The surface our binder covers is made of a helix, the edge of a neighbouring β-sheet, and several loops, some of them rich in proline. It belongs to 4a-hydroxytetrahydrobiopterin dehydratase from Malassezia. Every structure and effect we discuss is computational, so each verdict comes from a prediction of the interface and none from an experiment.

Here is the target: MLLRLRSGWTLAPQPPADDRVQDTLPDALHKVYRFKNFRTAAAFVQQIGNESETQKHHPAILLEWGSVAVWWWSHALEGLHENDYIMAARTDKLAEHAEGYTP

And here is our starting point, an 89-residue minibinder: NEEADDEGATDEDLEVFLEVLKEAQELVKQGLSPFAVVLELLRKLVEKNIEVRMLIMPDGRFSLKVPRRFARRVTRALRELQREIRAAQ

Computed backbone of the complex, before any changes:
Amino acid sequence: MLLRLRSGWTLAPQPPADDRVQDTLPDALHKVYRFKNFRTAAAFVQQIGNESETQKHHPAILLEWGSVAVWWWSHALEGLHENDYIMAARTDKLAEHAEGYTP
Amino acid sequence: NEEADDEGATDEDLEVFLEVLKEAQELVKQGLSPFAVVLELLRKLVEKNIEVRMLIMPDGRFSLKVPRRFARRVTRALRELQREIRAAQ
Repeated sequence: MLLRLRSGWTLAPQPPADDRVQDTLPDALHKVYRFKNFRTAAAFVQQIGNESETQKHHPAILLEWGSVAVWWWSHALEGLHENDYIMAARTDKLAEHAEGYTP
Repeated sequence: NEEADDEGATDEDLEVFLEVLKEAQELVKQGLSPFAVVLELLRKLVEKNIEVRMLIMPDGRFSLKVPRRFARRVTRALRELQREIRAAQ
């Protein structure tokens, strides 16, 4: 399944929701996208968010200056399903057309 | 000096940040999904040229990292907003 995605996707633990450490967090599809600055990174987050609302499937997103990290997983099943790979591919497609993306 | 200004937000930025958080509370009252509220919060911060480190979870829980000198006031306001988001679910 990862071989059908663009480079940079890995399996990595889900991010913790709060300050508590949870050593047993399941894996998610994870990728980090680099951007020229904060504004372009934040605009990409908005695009992911709009797509997520439309598809009714939401990622975890870490926005930093020049960087957007994303995690896709299916909460109800505590793991990965086909829709997570679909959303990962959609995220890559959004990035390809995003202003300031530096692959 | 200018390097110090680049490291931290001004007092004016703090007041704008708190205003944006108050506006986000109104969005919760309008019935937007938790995730949509957080996206709109980010949009307002960007509009005001406030740069943040932000983690957004699928269910709309979120965290922000802010300059240390603002942490107490911002953390209190953020905790209130997050509480309201959870209560509106």

The binder lays its third helix against the target's helix, while M54 and I56 in its first strand make backbone hydrogen bonds with the target's L63 and I61. All substitutions are in the binder, and each mutant is compared with the parent, meaning the best design so far.

We begin with E51I and L55V. E51, in a loop, rests on the target's F38, and L55, in the first strand, lies against its P15 and L62. The mutant ranks level with the parent, which we keep. I51 reaches the target's W65 as well as F38, while the shorter V55 only grazes I61 and L62. A gain may offset a loss, or both may be minor.

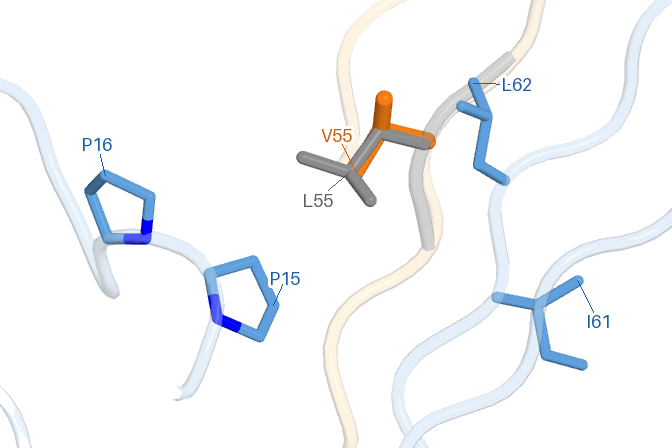
L55V near the target's P15, P16, I61 and L62, with the old side chain gray, the new one orange and target residues blue. Only one of the repeated predictions is pictured each time, with dashes for its possible hydrogen bonds; the text goes by what most predictions agree on, which may be fewer bonds.

Now take A36M with R61K. A36, on the third helix, brushes the target's E53, and R61, on the second strand, brushes its A17. Computed binding holds steady, so the parent stays. Methionine is long enough to lean on the target's E53, and lysine finds no lasting partner. Nonpolar contact with a charged side chain probably offers little.

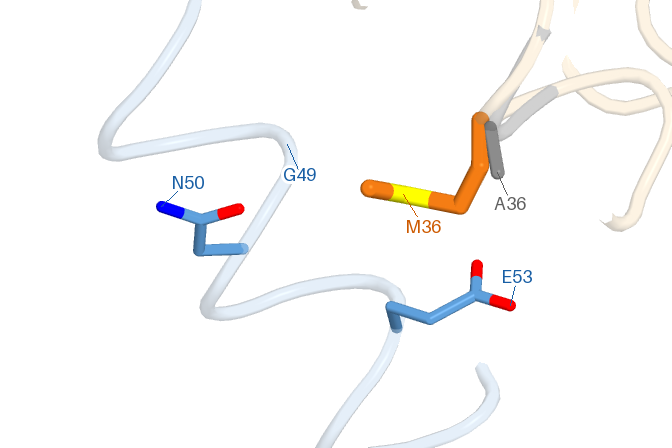
A36M with the target's G49, N50 and E53.

Next come R43S and M57R. The helical R43 hardly meets the target's Q46, while M57, in the first strand, sits on its P15 and A17. The pair is predicted to be tolerated, without displacing the parent. S43 remains marginal. R57 gives up the target's P15 but hydrogen-bonds to the backbone of P16 and A17, perhaps an even trade of nonpolar for polar contact.

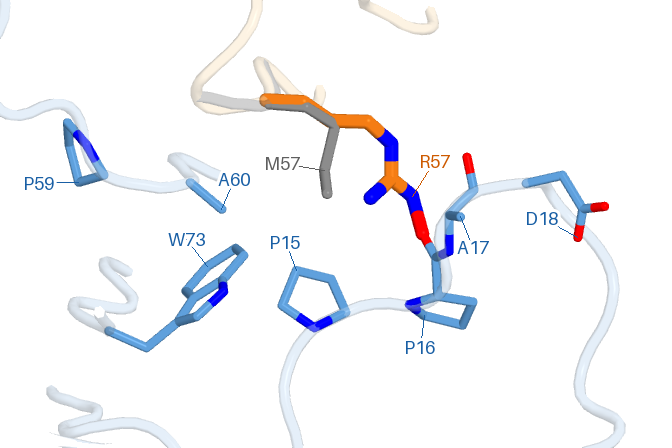
M57R beside the target's P15 to D18, P59, A60 and W73.

What about L39T with L55W? L39, on the third helix, covers the target's G49 and has a backbone hydrogen bond with Q46; L55 lies on the target's P15 and L62. The predicted effect is neutral, and we keep neither. Threonine largely loses touch with the target's helix, whereas tryptophan keeps leucine's partners and adds the target's W71. Again, the changes may cancel.

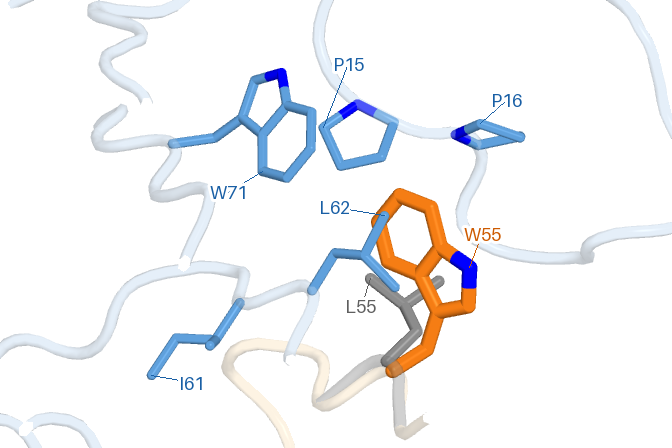
L55W among the target's P15, P16, I61, L62 and W71.

Consider R53E and S63R. R53, in the loop before the first strand, lies on the target's L62 and forms a salt bridge with its E64. S63, on the second strand, has no stable partner. This mutant ranks higher and becomes the parent. R63 hydrogen-bonds to the backbone of the target's P16 and A17, and the binder's E51 gains a hydrogen bond to the target's W65. Those bonds could help, but the binder's E53 now sits beside the target's E64, a pairing that should repel. We cannot yet divide the credit.

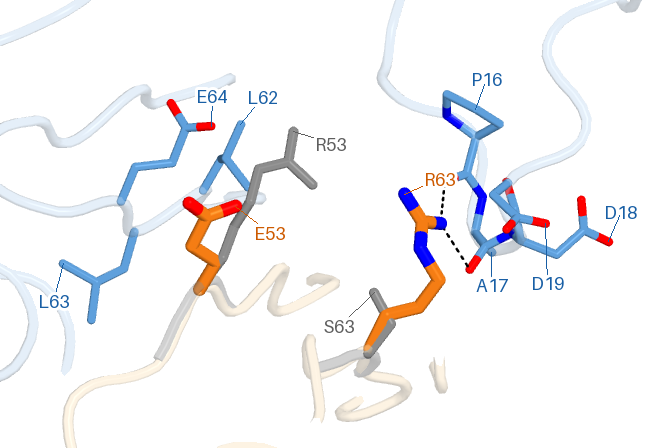
R53E and S63R with the target's P16 to D19 and L62 to E64.

From this parent we make D11E and R63E. D11, on the second helix, has no regular contact, while R63 holds the backbone of the target's P16 and A17. By the model, the mutant is about as likely to bind, and the parent stands. Neither glutamate engages the target, so the arginine's hydrogen bonds look dispensable, which weakens them as an explanation for the earlier gain.

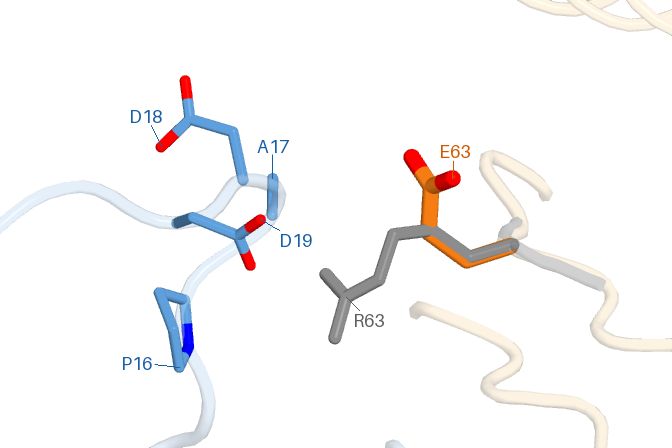
R63E beside the target's P16, A17, D18 and D19.

Then L39M and R63Q replace the leucine over the target's G49 and the arginine at its P16 and A17. The ranking does not move, so neither is carried forward. M39 keeps leucine's contacts and extends to the target's V45, and Q63 retains a backbone bond to its A17. Both seem to be adequate stand-ins.

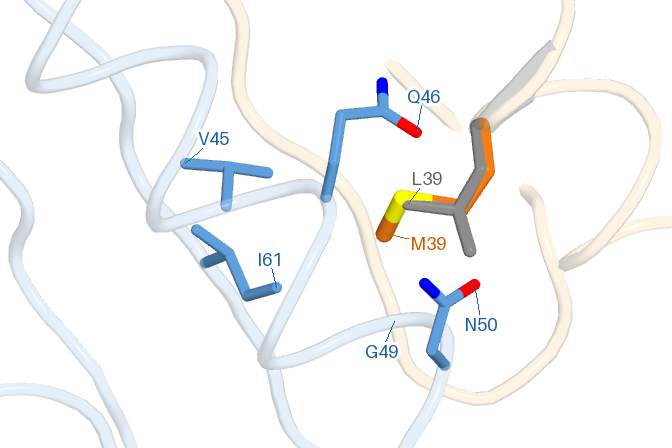
L39M against the target's V45, Q46, G49, N50 and I61.

Let's turn to L39F with I50L. L39 meets the target's Q46 and G49, and I50, in the loop after the third helix, skims its F38. Computed binding is essentially unchanged, as is our parent. The phenylalanine spreads across the target's V45, Q46, G49 and I61, while L50 stays peripheral. Glycine's lack of a side chain probably leaves room for the ring, though filling that room brings no evident reward.

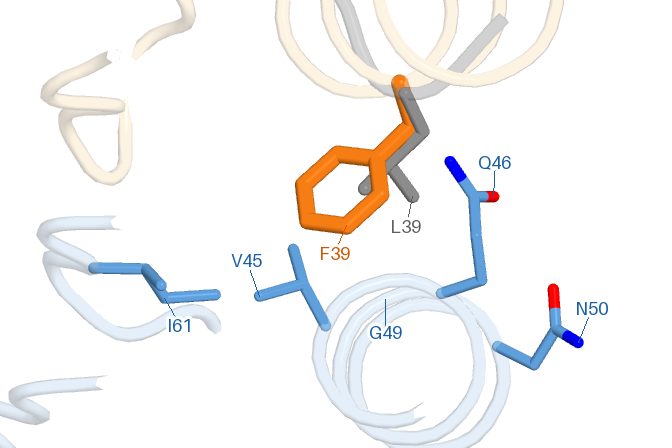
L39F against the target's V45, Q46, G49, N50 and I61.

Now we change two neighbours, M57F and P58L. M57 touches the target's P15 and A17, and P58, just past the strand, nestles among its H58, P59, A60 and W73. Both are predicted to be tolerated, but we retain the parent. The binder settles differently: F57 pairs its backbone with the target's I61, and L58 meets P15 and W73. That adjustment may make up for the proline's lost contacts.

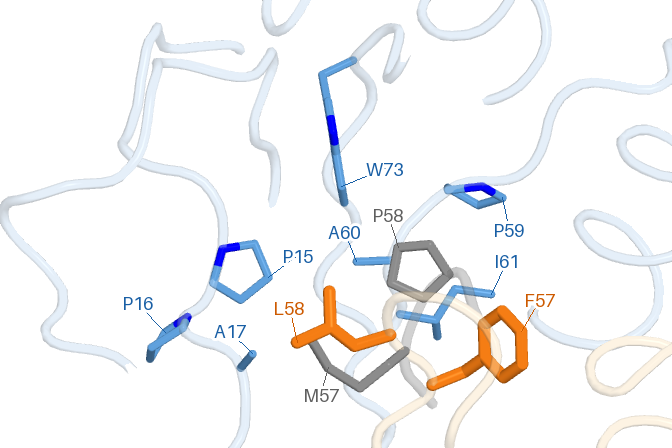
P58L and M57F, with the old binder laid onto the new pose, near the target's P15 to A17, P59 to I61 and W73.

L55A and P58T alter the leucine on the target's P15 and L62 and the proline on its H58, P59, A60 and W73. This mutant ties with the parent and is set aside. Threonine, compact like proline, keeps the same partners. Alanine scarcely reaches the target, suggesting that position 55 contributes little through its side chain.

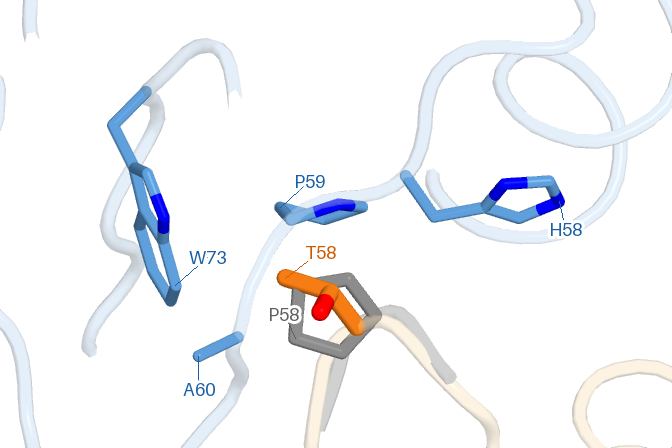
P58T among the target's H58, P59, A60 and W73.

Next are E51R and M57W. E51 rests on the target's F38 and hydrogen-bonds to its W65; M57 lies on its P15 and A17. The predicted effect is neither positive nor negative, so the parent remains. R51 leans on both aromatic rings without the hydrogen bond. W57 covers the target's P15 through A17 and bonds to the backbone of P15, but the binder's L55 loses that proline, possibly offsetting the added contact.

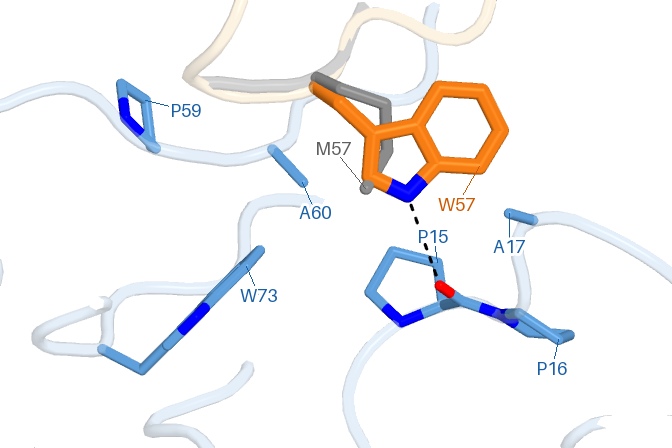
M57W with the target's P15, P16, A17, P59, A60 and W73.

Take N49G and I50Q, both in the loop after the third helix. N49 hydrogen-bonds to the target's R39, and I50 just brushes its F38. Computed binding goes up, and this is our new parent. G49 in the binder has no steady contact and Q50 remains marginal, while the binder's F35 gains the target's G49 and S52. Those F35 contacts also appear in mutants that bring no gain, so they are an incomplete explanation. Perhaps glycine eases the turn, or glutamine suits an exposed position, but we cannot separate the two.

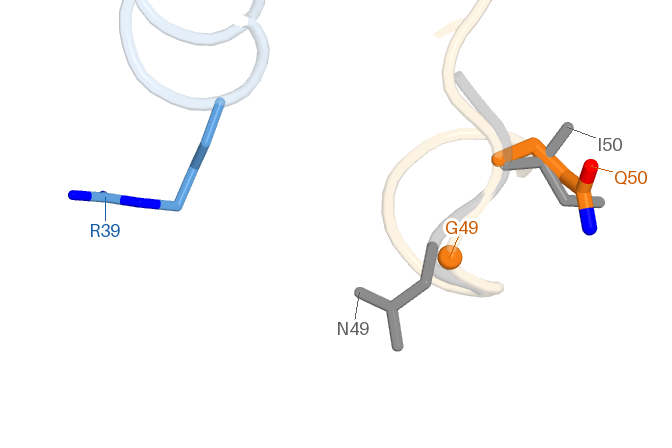
I50Q and N49G near the target's R39.

On this background we try M57F with R69K. M57 still sits on the target's P15 and A17, and R69, on the fourth helix, has no steady contact. The mutant ranks alongside the parent, which we keep. F57 adds the target's P16, but the binder's L55 and R61 lose P15 and A17 respectively, and K69 finds no partner. Contact seems merely to be redistributed.

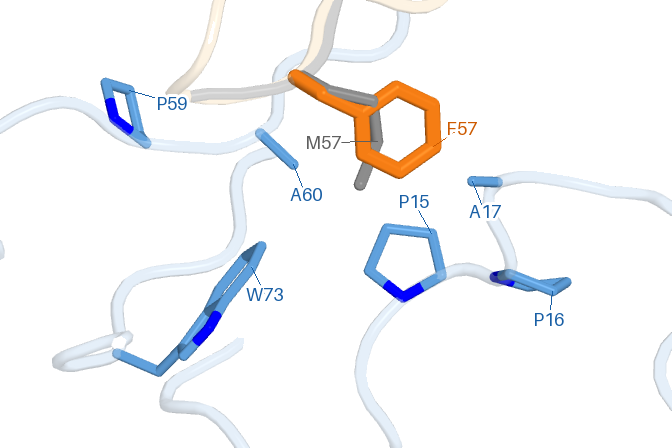
M57F with the target's P15, P16, A17, P59, A60 and W73.

Pair M57F instead with D5E, changing the methionine on the target's P15 and A17 and a first-helix aspartate with no stable partner. The model finds binding no more or less likely, and the parent stays. E5 remains unengaged. F57 again spans the target's P15 to A17 while the binder's L55 loses P15, suggesting that the two side chains compete for it.

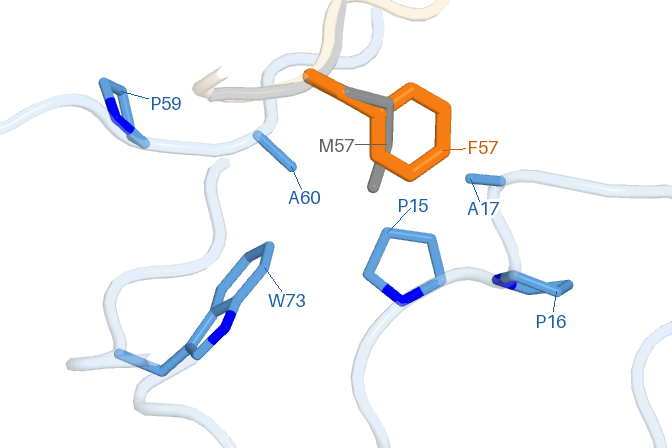
M57F beside the target's P15 to A17, P59, A60 and W73.

M57F also comes with A71R. M57 has the same contacts as before, and A71, on the fourth helix, has no consistent ones. Computed binding stays where it is, and neither substitution is retained. R71 does not engage the target, and F57 repeats its exchange with L55. With different companions giving the same answer, phenylalanine itself is probably neutral here.

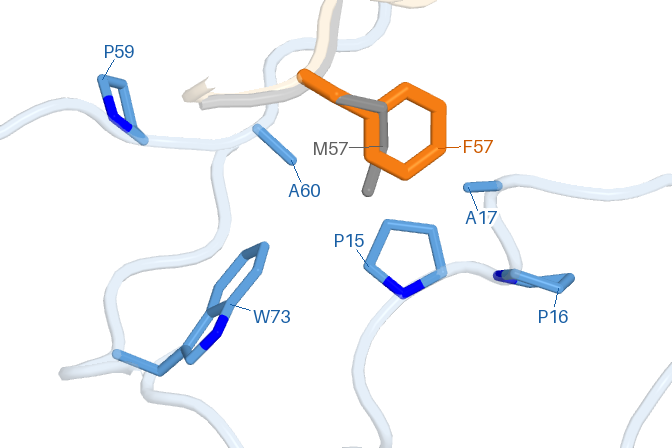
M57F facing the target's P15, P16, A17, P59, A60 and W73.

Now consider P58Q and R63M. P58 fits against the target's H58, P59, A60 and W73, while R63 bonds to the backbone of its P16 and A17 and touches D19. The combination is predicted to be tolerated, leaving the parent in place. Q58 hydrogen-bonds to the backbone of the target's H58 and W73, which may be how a polar residue fits here. M63 loses contact, another sign that arginine is optional.

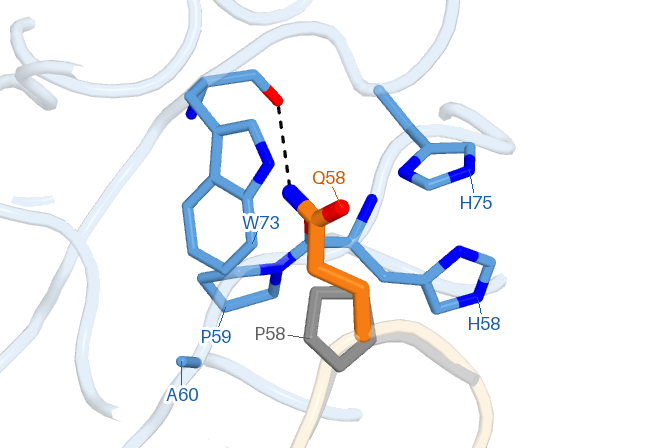
P58Q among the target's H58, P59, A60, W73 and H75.

With E51N and I56V, we shorten the glutamate on the target's F38 and W65 and the isoleucine whose backbone pairs with its I61. The predicted effect is negligible, so we continue from the same parent. N51 keeps the target's F38 but loses W65. V56 preserves the pairing and also nestles against the target's I61, as we might expect of a β-branched residue well suited to strands.

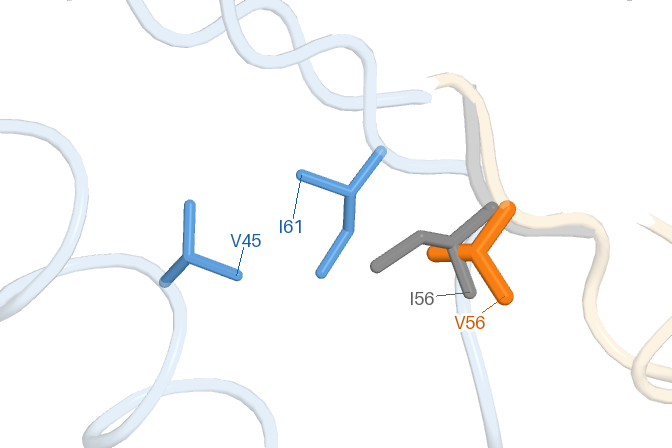
I56V beside the target's V45 and I61.

We come to L39M with M54V. L39 meets the target's Q46 and G49, and M54 pairs its backbone with the target's L63. The mutant ranks about equal to the parent and is not adopted. M39 again extends to the target's V45, and V54 keeps the pairing while adding side-chain contact with L63. The preserved backbone bonds probably matter more than this extra packing.

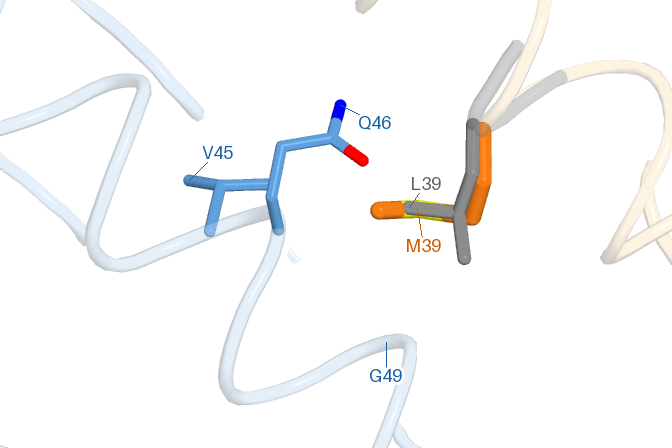
L39M against the target's V45, Q46 and G49.

The best design overall carries R53E, S63R, N49G and I50Q. It ranks higher than the start, and its interface is predicted with confidence.

Here is its sequence: NEEADDEGATDEDLEVFLEVLKEAQELVKQGLSPFAVVLELLRKLVEKGQEVEMLIMPDGRFRLKVPRRFARRVTRALRELQREIRAAQ

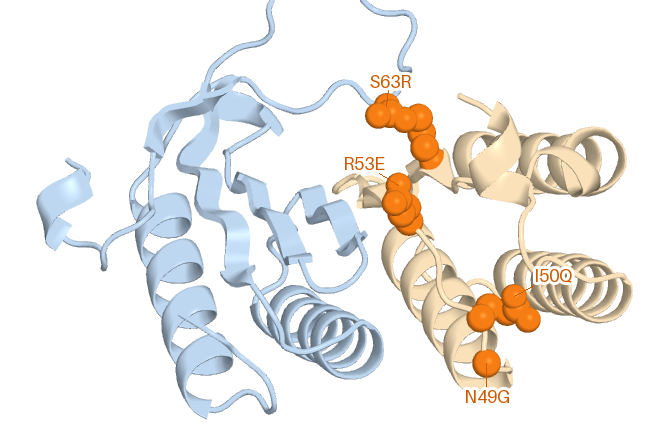
The whole final complex, with the target pale blue, the binder pale orange and the side chains that differ from the start as orange spheres.

So what does this target want? The predictions favor a binder that pairs a strand with the target's I61 and L63 and lays nonpolar side chains along its helix. Binder positions 54 and 56 supply the pairing, and each accepts valine. On the helix side, the binder's F35 covers the target's G49, S52, H58 and P59, its L42 meets V45 and L63, and its V46 meets F38. These are never substituted, so their importance is inferred from structure alone.

Around that core, the modelled requirements are loose. Binder position 39 stays well packed with leucine, methionine or phenylalanine, and position 55 accepts anything tried from alanine to tryptophan. Positions 57 and 58 take nonpolar side chains or polar ones that can bond to the target's loop backbone, and neither 51 nor 63 requires a particular charge.

The favored changes are glutamate at 53 with arginine at 63, and glycine at 49 with glutamine at 50, each supported as a pair. No mutant ranks lower than its parent, so what we should avoid is mostly a matter of assumptions. Extra bulk at 39, 55 or 57 brings no computed gain in these mutants. Nor should we protect every polar contact, since predicted binding improves in the very mutants that give up the salt bridge to the target's E64 and the hydrogen bond to its R39.